# Nanobody mutations at the surface of an ABATE domain protein

The starting design is a 116-residue nanobody (VHH) that sits with all three of its CDRs against an ABATE domain-containing protein from Actinomycetes. The target sequence may represent only one domain of that protein.

Target: MDDGAAMPAAARLIRDFVNTVEPQIDHETLTSADHLRDWFVERQLMPAGTQLGPADLDLAVTVREGLRAVLLGHAG

Starting design: QVQLQESGGGLVQPGGSLRLSCAASGDISSIFLLGWYRQSPGKQRELVATILPFLSGGHVYSVKGRFTISRENAKNAWYLQMNSLKPEDTGVYYCHALLLSGSESWGQGTQVTVSS

A model of the two together, with the target as the first chain:
């Protein structure tokens, strides 16, 4: 109930970003810089014409895995 | 962890411009997303612009046409340039950071009043 009405968009963004990979089923959503751009464009955080490169993808994946590690540590 | 302070608000005539500043202190490298929000009396806080500091080049923009977000090199400050201001833009403008820890940080807000 409160996910749809009360949850801040930013908190949902972090969760959605971390969930772009599902390691238990070997599924990766962020397979290219273009897919990374599209992910942000779909959420209106990036203009559609933005060009991202391999370095952006590497940084984004690094940040995502860092976030995942923090979330797993909090669960412990 | 990160403290934010807005400045640059004030009274301006319709058609005028303002440049808001968001000064950040603390663990700046922990910022995943920084955004500007505004809240008019009786309305919900709404997103105005965002930037993703961790990407190569340091910036990605999601801006409505009259507003531009930017960062000065080597500064711990972000700016919201507001042009062609209208009375509807009146409200309190907040700087917001979503941290890599999952935590959020908000500034105290700066008042923008667009009135003749």
């Amino acid at each position: 109930m409160d996910d749809g009405a009360a949850m801040p968009a930013a908190a949902r963004l972090i969760r959605d970003f971390v969930n772009t990979v599902e390691p238990q089923i070997d599924h990766e959503t962020l397979t290219s810089a273009d897919h990374l751009r599209d992910w942000f464009v779909e959420r209106q955080l990036m203009p559609a014409g933005t060009q991202l490169g391999p370095a952006d993808l590497d940084l984004a994946v690094t940040v995502r895995e860092g976030l995942r590690a923090v979330l797993l540590g909090h669960a412990g | 962890q990160v403290q934010l302070q807005e400045s640059g608000g004030g009274l301006v005539q319709p058609g005028g411009s303002l440049r808001l500043s968001c000064a950040a202190s603390g663990d700046i490298s922990s910022i995943f997303l920084l955004g500007w929000y505004r809240q008019s009396p009786g309305k919900q806080r709404e997103l105005v612009a965002t930037i993703l500091p961790f990407l190569s080049g340091g910036h990605v923009y999601s801006v409505k046409g009259r507003f531009t977000i930017s960062r000065e090199n080597a500064k711990n400050a972000w700016y919201l340039q507001m042009n062609s201001l209208k009375p509807e833009d009146t409200g309190v403008y907040y700087c917001h950071a979503l941290l890599l820890s999952g935590s959020e940080s908000w500034g105290q807000g700066t008042q923008v009043t667009v009135s003749s």

Residues are numbered sequentially along each chain, not by an antibody scheme. All structures and binding outcomes here are computed, and none is measured.

The starting interface is mostly hydrophobic. In CDR1, binder F32 rests on the helical target residues I14, F17 and V63, while binder L33 meets L45 in a target loop. In CDR2, T50 also lies against target L45, L52 against target F40, and F54 against target A60 and V63. Binder S56 makes a backbone hydrogen bond with target D56. In CDR3, L98 covers target A10 and I14, and L100 reaches target L67.

Each trial mutates the best design so far, called the parent, and is compared with it.

## 1. Position 98

After mutation of L to R at position 98, the binder is predicted to lose affinity relative to the parent. The leucine lies on target A10 and I14, whereas the arginine variant cannot be placed reliably on the target. A long, charged side chain is probably a poor match for this nonpolar helix face. The starting design remains the parent.

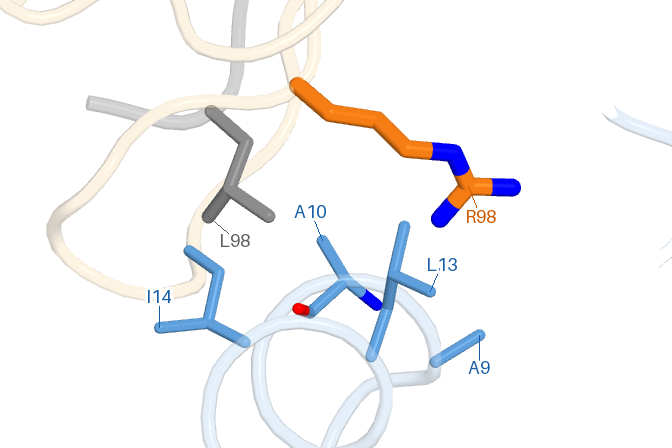
L to R at position 98 near target A9, A10, L13 and I14, with the old side chain in gray, the new one in orange and target residues in blue. Dashes in these pictures mark polar contacts in a single prediction; the description keeps to bonds found in a majority of the models.

## 2. Positions 98 and 100

With L to I at position 98 and L to W at position 100, the variant is predicted to bind better. Binder I98 stays on target A10 and exchanges I14 for L13. The larger W100 keeps target L67 and extends to F17 and V63, and binder T50 gains a hydrogen bond to the backbone of target L45. Both new side chains are hydrophobic, like the surface they cover, but this trial cannot separate their effects. Both mutations are carried forward.

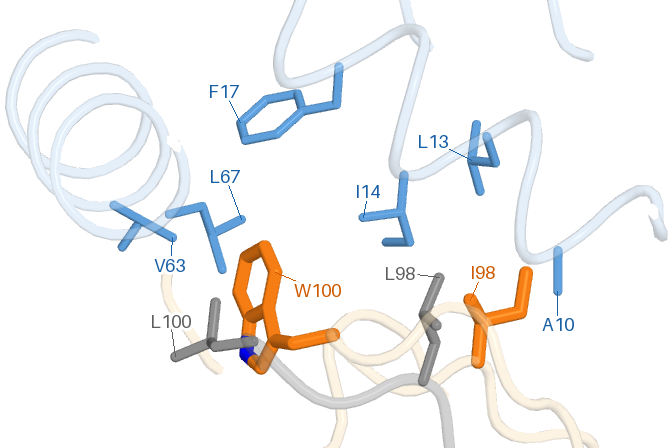
L to I at position 98 and L to W at position 100, with target A10, L13, I14, F17, V63 and L67.

## 3. Positions 33, 50 and 56

Following L to A at position 33, T to Y at position 50 and S to K at position 56, modelled binding is far worse than that of the parent. In the parent, binder L33 and T50 both engage target L45, and S56 bonds to target D56. The variant has no dependable binding pose. Shortening one neighbor of L45 while enlarging the other may spoil the fit to the loop, although no single mutation can be blamed. The parent is retained.

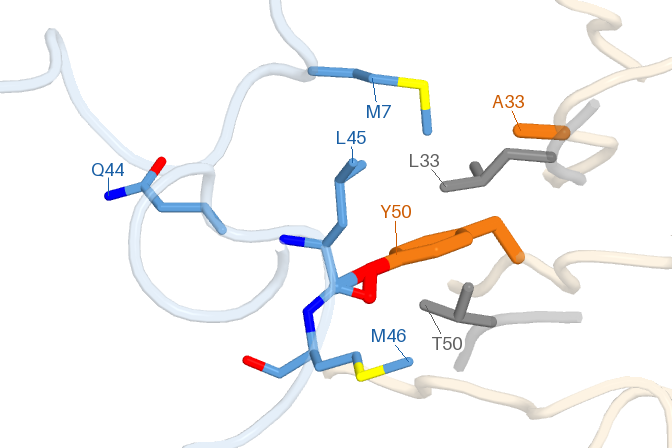
L to A at position 33 and T to Y at position 50, with target M7, Q44, L45 and M46.

## 4. Positions 52, 56 and 57

Changing L to F at position 52, S to K at position 56 and G to T at position 57 increases the predicted affinity. Where binder L52 reaches only target F40, the phenylalanine also covers L45 and M46. Binder K56 keeps the backbone hydrogen bond to target D56 and leans on A55. Binder T57 adds hydrogen bonds to D56, one involving backbone, where glycine has no persistent contact.

An aromatic ring plausibly fills the hydrophobic site better, and a hydroxyl suits an aspartate, but the gain belongs to the set. All three mutations enter the parent.

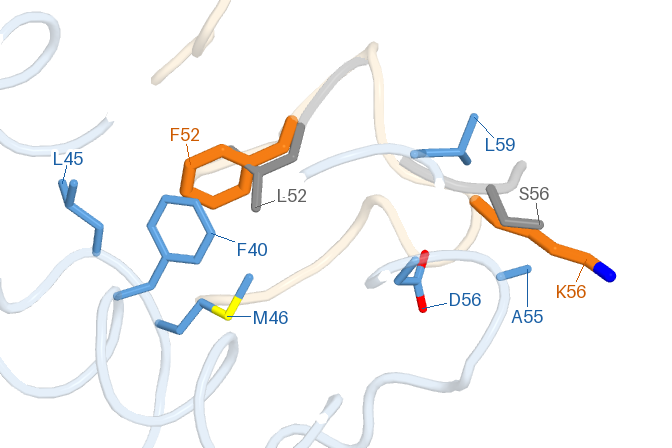
L to F at position 52 and S to K at position 56, with target F40, L45, M46, A55, D56 and L59.

## 5. Positions 56 and 98

The pairing of K to Y at position 56 with I to N at position 98 is computed to be strongly destabilizing for binding. The tyrosine preserves the lysine's contacts with target A55 and D56, but neighboring binder T57 loses its hydrogen bonds. Binder I98, which in this parent lies on target A10 and I14, gives way to an asparagine that only grazes A10 and L13.

New contacts from binder Y61 to target L52 and from binder W100 to target I14 do not compensate. Polarity at 98 and disturbance around target D56 may both contribute. Neither mutation is kept.

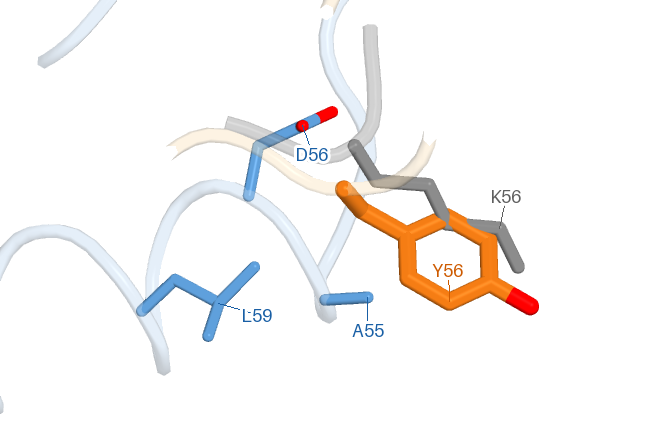
K to Y at position 56, with target A55, D56 and L59.

## 6. Position 103

After S to Y at position 103, the binder is expected to show about the same affinity as the parent. Serine and tyrosine alike make only glancing contact with target A10. This CDR3 position appears to lie at the rim of the interface, where a larger ring finds little to cover. The parent is unchanged.

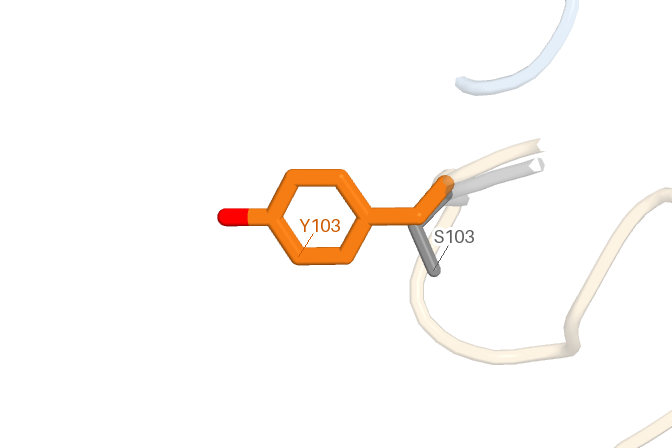
S to Y at position 103, with no target residue close enough to be drawn.

## 7. Position 50

The variant with T to E at position 50 is predicted to bind far worse. The threonine's hydrogen bond to the backbone of target L45 disappears, and the glutamate hardly reaches that residue. Binder L33 also loses L45, and binder F32 loses target F17. A carboxylate cannot normally donate a hydrogen bond as a hydroxyl does, and its charge is probably unwelcome beside a leucine. T50 is retained.

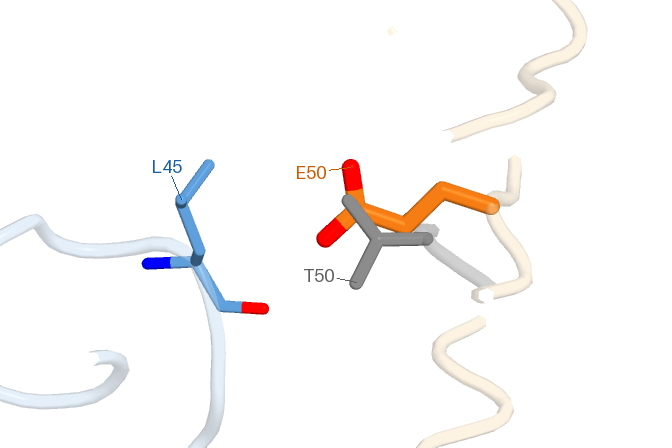
T to E at position 50, with target L45.

## 8. Position 50

With T to L at position 50, computed binding is worse than that of the parent. The leucine rests against target L45 but has no hydroxyl to bond with its backbone. The penalty is smaller than with glutamate, which suggests that nonpolar contact replaces part of what the small, polar threonine provides. T50 stays in the parent.

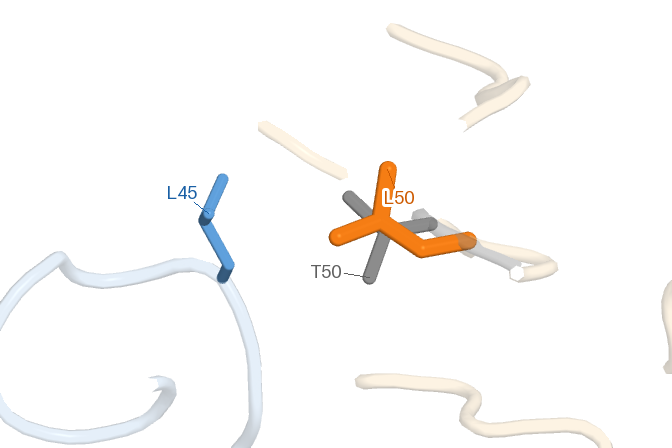
T to L at position 50, with target L45.

## 9. Position 103

Changing S to T at position 103 leaves the predicted affinity essentially unaltered. Like serine, threonine merely brushes target A10. Together with the tyrosine result, this points to a position that is insensitive to side-chain size. The mutation is not carried forward.

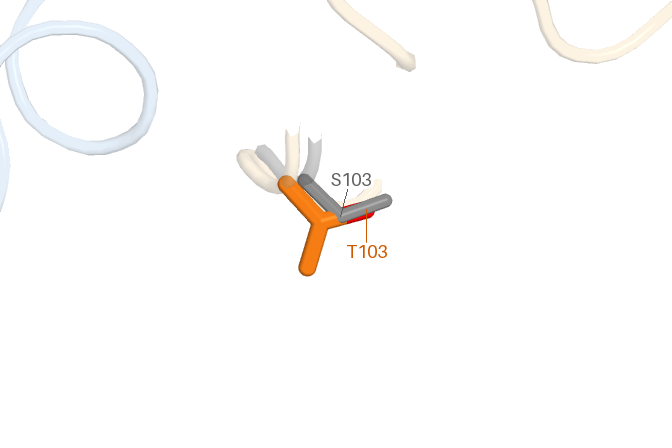
S to T at position 103, with no target residue near enough to appear.

## 10. Positions 55 and 57

The combination of L to W at position 55 and T to L at position 57 is modelled as strongly destabilizing for binding. Binder L55 lies on target D56, whereas the tryptophan occupies F40, L59 and A60. Binder L57 gives up the threonine's hydrogen bonds to target D56 and makes only marginal contact with target M46 and L52.

Binder H59 gains target M46, but F32 loses target F17, F54 loses target A60, and T50 loses its hydrogen bond. The bulky indole may displace its neighbors, although its effect is not separable from that of L57. The parent stands.

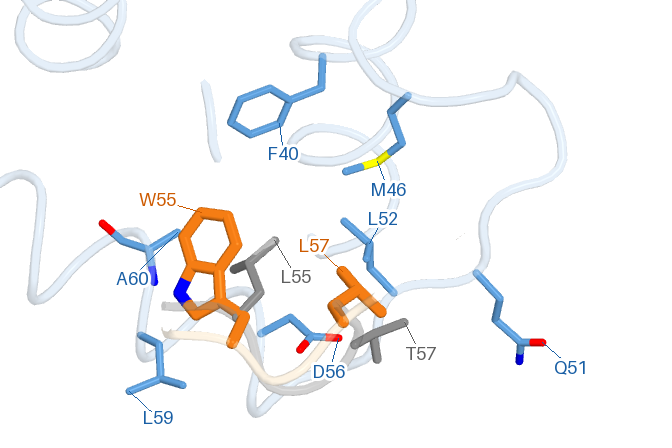
L to W at position 55 and T to L at position 57, with target F40, M46, Q51, L52, D56, L59 and A60.

## 11. Positions 98 and 103

After I to L at position 98 and S to E at position 103, the binder is predicted to lose affinity. The leucine keeps target A10 and I14 and adds L13, so lost packing does not explain the result. Binder E103 drops the serine's faint contact with A10, and the backbone-to-backbone hydrogen bond between binder G102 and target A11 is lost. Either mutation could shift CDR3 enough to break that bond. Both are discarded.

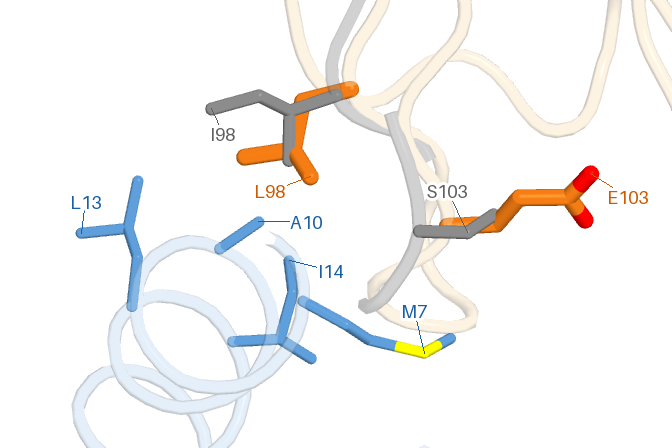
I to L at position 98 and S to E at position 103, with target M7, A10, L13 and I14.

## 12. Position 54

The variant with F to G at position 54 is computed to bind far worse. The phenylalanine sits on target A60, while glycine only skims target L59. Binder K56 and T57 also lose their hydrogen bonds to target D56. The ring therefore seems both to cover the helix and to hold the adjoining part of CDR2 in place, and glycine's flexibility may add to the cost. F54 is retained.

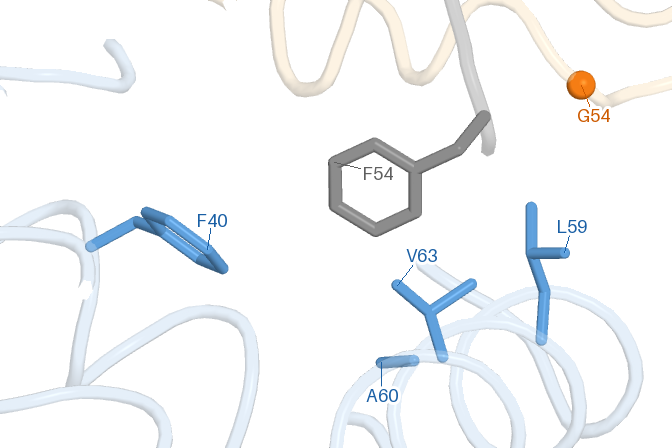
F to G at position 54, with target F40, L59, A60 and V63.

## 13. Position 100

With W to L at position 100, predicted binding is better than that of the parent. In this parent the tryptophan contacts target F17 and V63, and the leucine returns to target L67. The contacts alone do not explain the gain, though the smaller side chain may fit more easily.

Because this mutation is isolated, it hints that the gain in trial 2 owes more to I98 than to W100, with the caveat that CDR2 differs between the two backgrounds. L100 is carried forward.

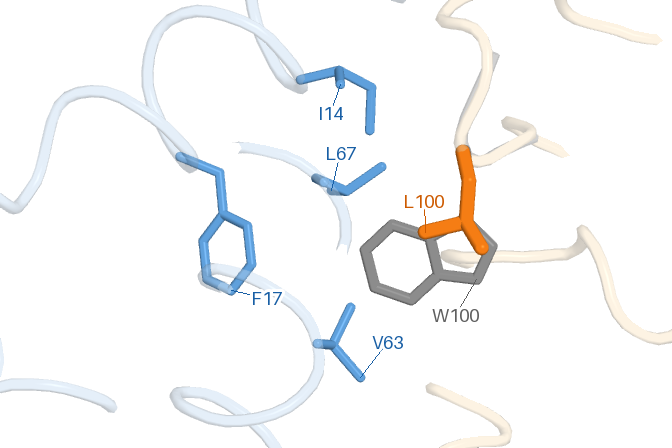
W to L at position 100, with target I14, F17, V63 and L67.

## 14. Positions 33, 52 and 100

Changing L to R at position 33, F to H at position 52 and L to Y at position 100 sharply decreases the predicted affinity. The binder adopts a different pose. Binder R33 leaves target L45 for a salt bridge with D58. Binder H52 lies on target T62 and E65 instead of F40, L45 and M46, and binder Y100 leaves target L67 and only grazes A69.

All three replacements add polarity at hydrophobic contacts, which probably undermines the original pose, and the salt bridge does not make up for it. None is kept.

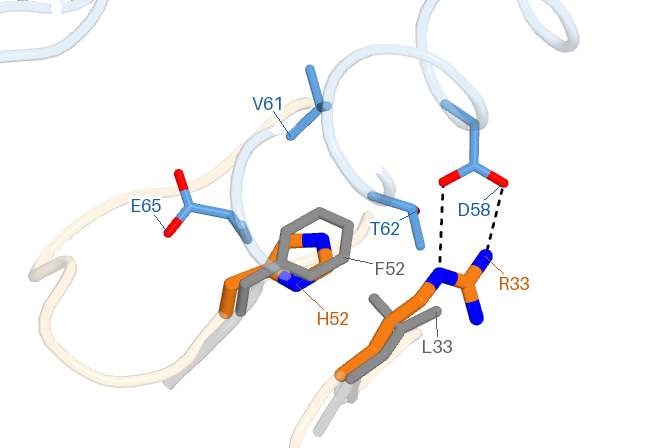
L to R at position 33 and F to H at position 52, with the old binder laid onto the new pose beside target D58, V61, T62 and E65.

## 15. Positions 34 and 50

Together, L to I at position 34 and T to Y at position 50 are predicted to be strongly destabilizing for binding. Neither residue at binder position 34 contacts the target consistently. Binder Y50 keeps a hydrogen bond to the backbone of target L45 and packs against L45 and M7, yet binder L33 loses L45 and binder F32 loses target F40.

The hydrogen bond alone is thus not sufficient. The large ring may crowd CDR1, although an indirect effect of I34 cannot be excluded. The parent is unchanged.

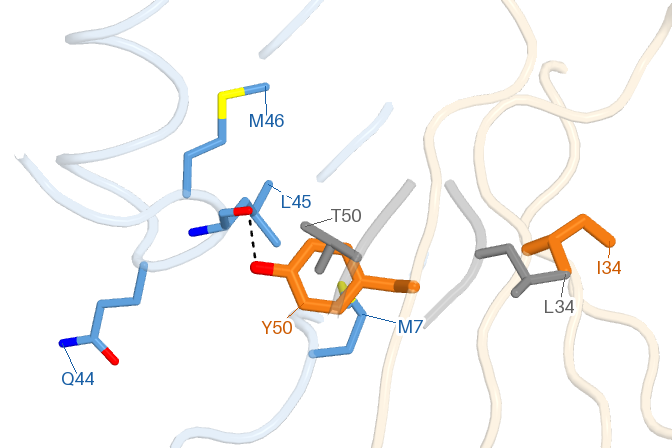
L to I at position 34 and T to Y at position 50, with target M7, Q44, L45 and M46.

## 16. Positions 99 and 102

After L to I at position 99 and G to N at position 102, the binder is expected to show a large loss in affinity. Either side chain at 99 only brushes target I14. Binder N102 loses the glycine's backbone hydrogen bond with target A11 and forms no lasting contact, while binder F32 loses target I14. Glycine may permit a close approach or a backbone shape that asparagine does not, but I99 could also alter the loop. Neither mutation is kept.

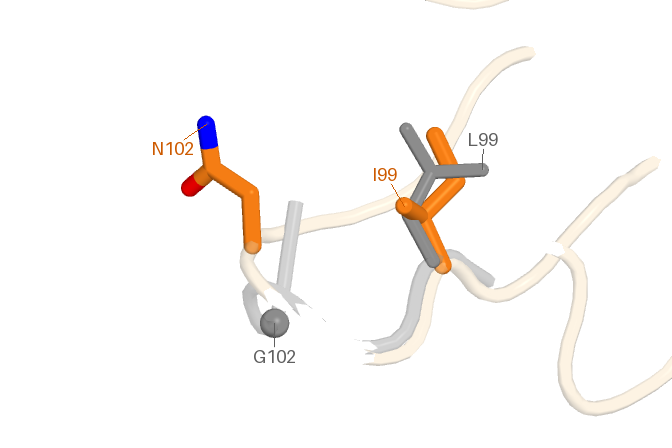
L to I at position 99 and G to N at position 102, with the old binder laid onto the new pose and no target residue close enough to be drawn.

## Final design and target preferences

The best design is the product of trial 13. It differs from the start by L to F at position 52, S to K at position 56, G to T at position 57 and L to I at position 98. It is predicted to bind far better than the starting design, and its interface is modelled with confidence.

Final design: QVQLQESGGGLVQPGGSLRLSCAASGDISSIFLLGWYRQSPGKQRELVATIFPFLKTGHVYSVKGRFTISRENAKNAWYLQMNSLKPEDTGVYYCHAILLSGSESWGQGTQVTVSS

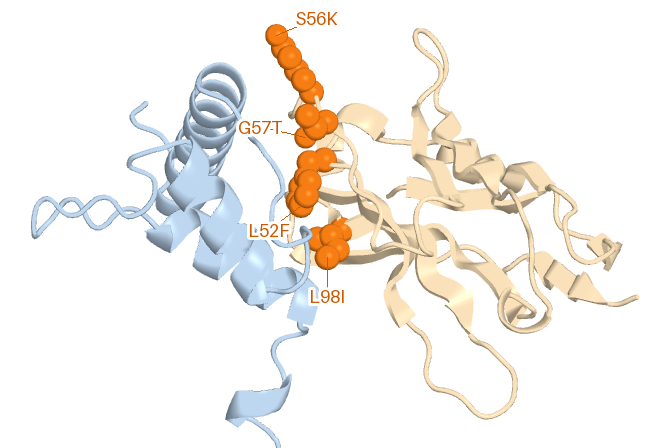
The whole final complex, with the target in pale blue, the binder in pale orange and the side chains that differ from the start as orange spheres.

The predictions favor a hydrophobic core with aromatic rings at binder positions 32, 52 and 54. F32, never mutated here, covers target L13, I14, F17 and F40. F52 spans target F40, L45 and M46, and F54 covers target A60 and V63. Aliphatic side chains surround this core: L33 on target L45, I98 on target A10 and I14, and L100, preferred over tryptophan, on target L67. Binder L55 on target D56, H59 on target M46 and T50, and E104 on target A10 complete the surface.

The favored polar contacts involve backbone. Position 50 suits a small hydroxyl-bearing side chain that bonds to target L45, and glycine at 102 pairs with target A11. Binder K56 bonds to target D56, and because that bond involves backbone and also forms with serine and tyrosine, it does not appear to need lysine. T57 belongs to a favorable set of mutations, but its bonds to D56 are not evident in the final model. Position 103 tolerates serine, threonine or tyrosine.

The predictions disfavor charge at 50 or 98, leucine at 50, and removal of the ring at 54. With less certainty, since the mutations occur in combination, they also disfavor polar residues at 33, 52 and 98, bulky rings at 50 and 55, and replacement of G102. A larger side chain that gains contacts of its own often does so while its neighbors lose theirs, so the predictions favor preserving the fit of the whole interface.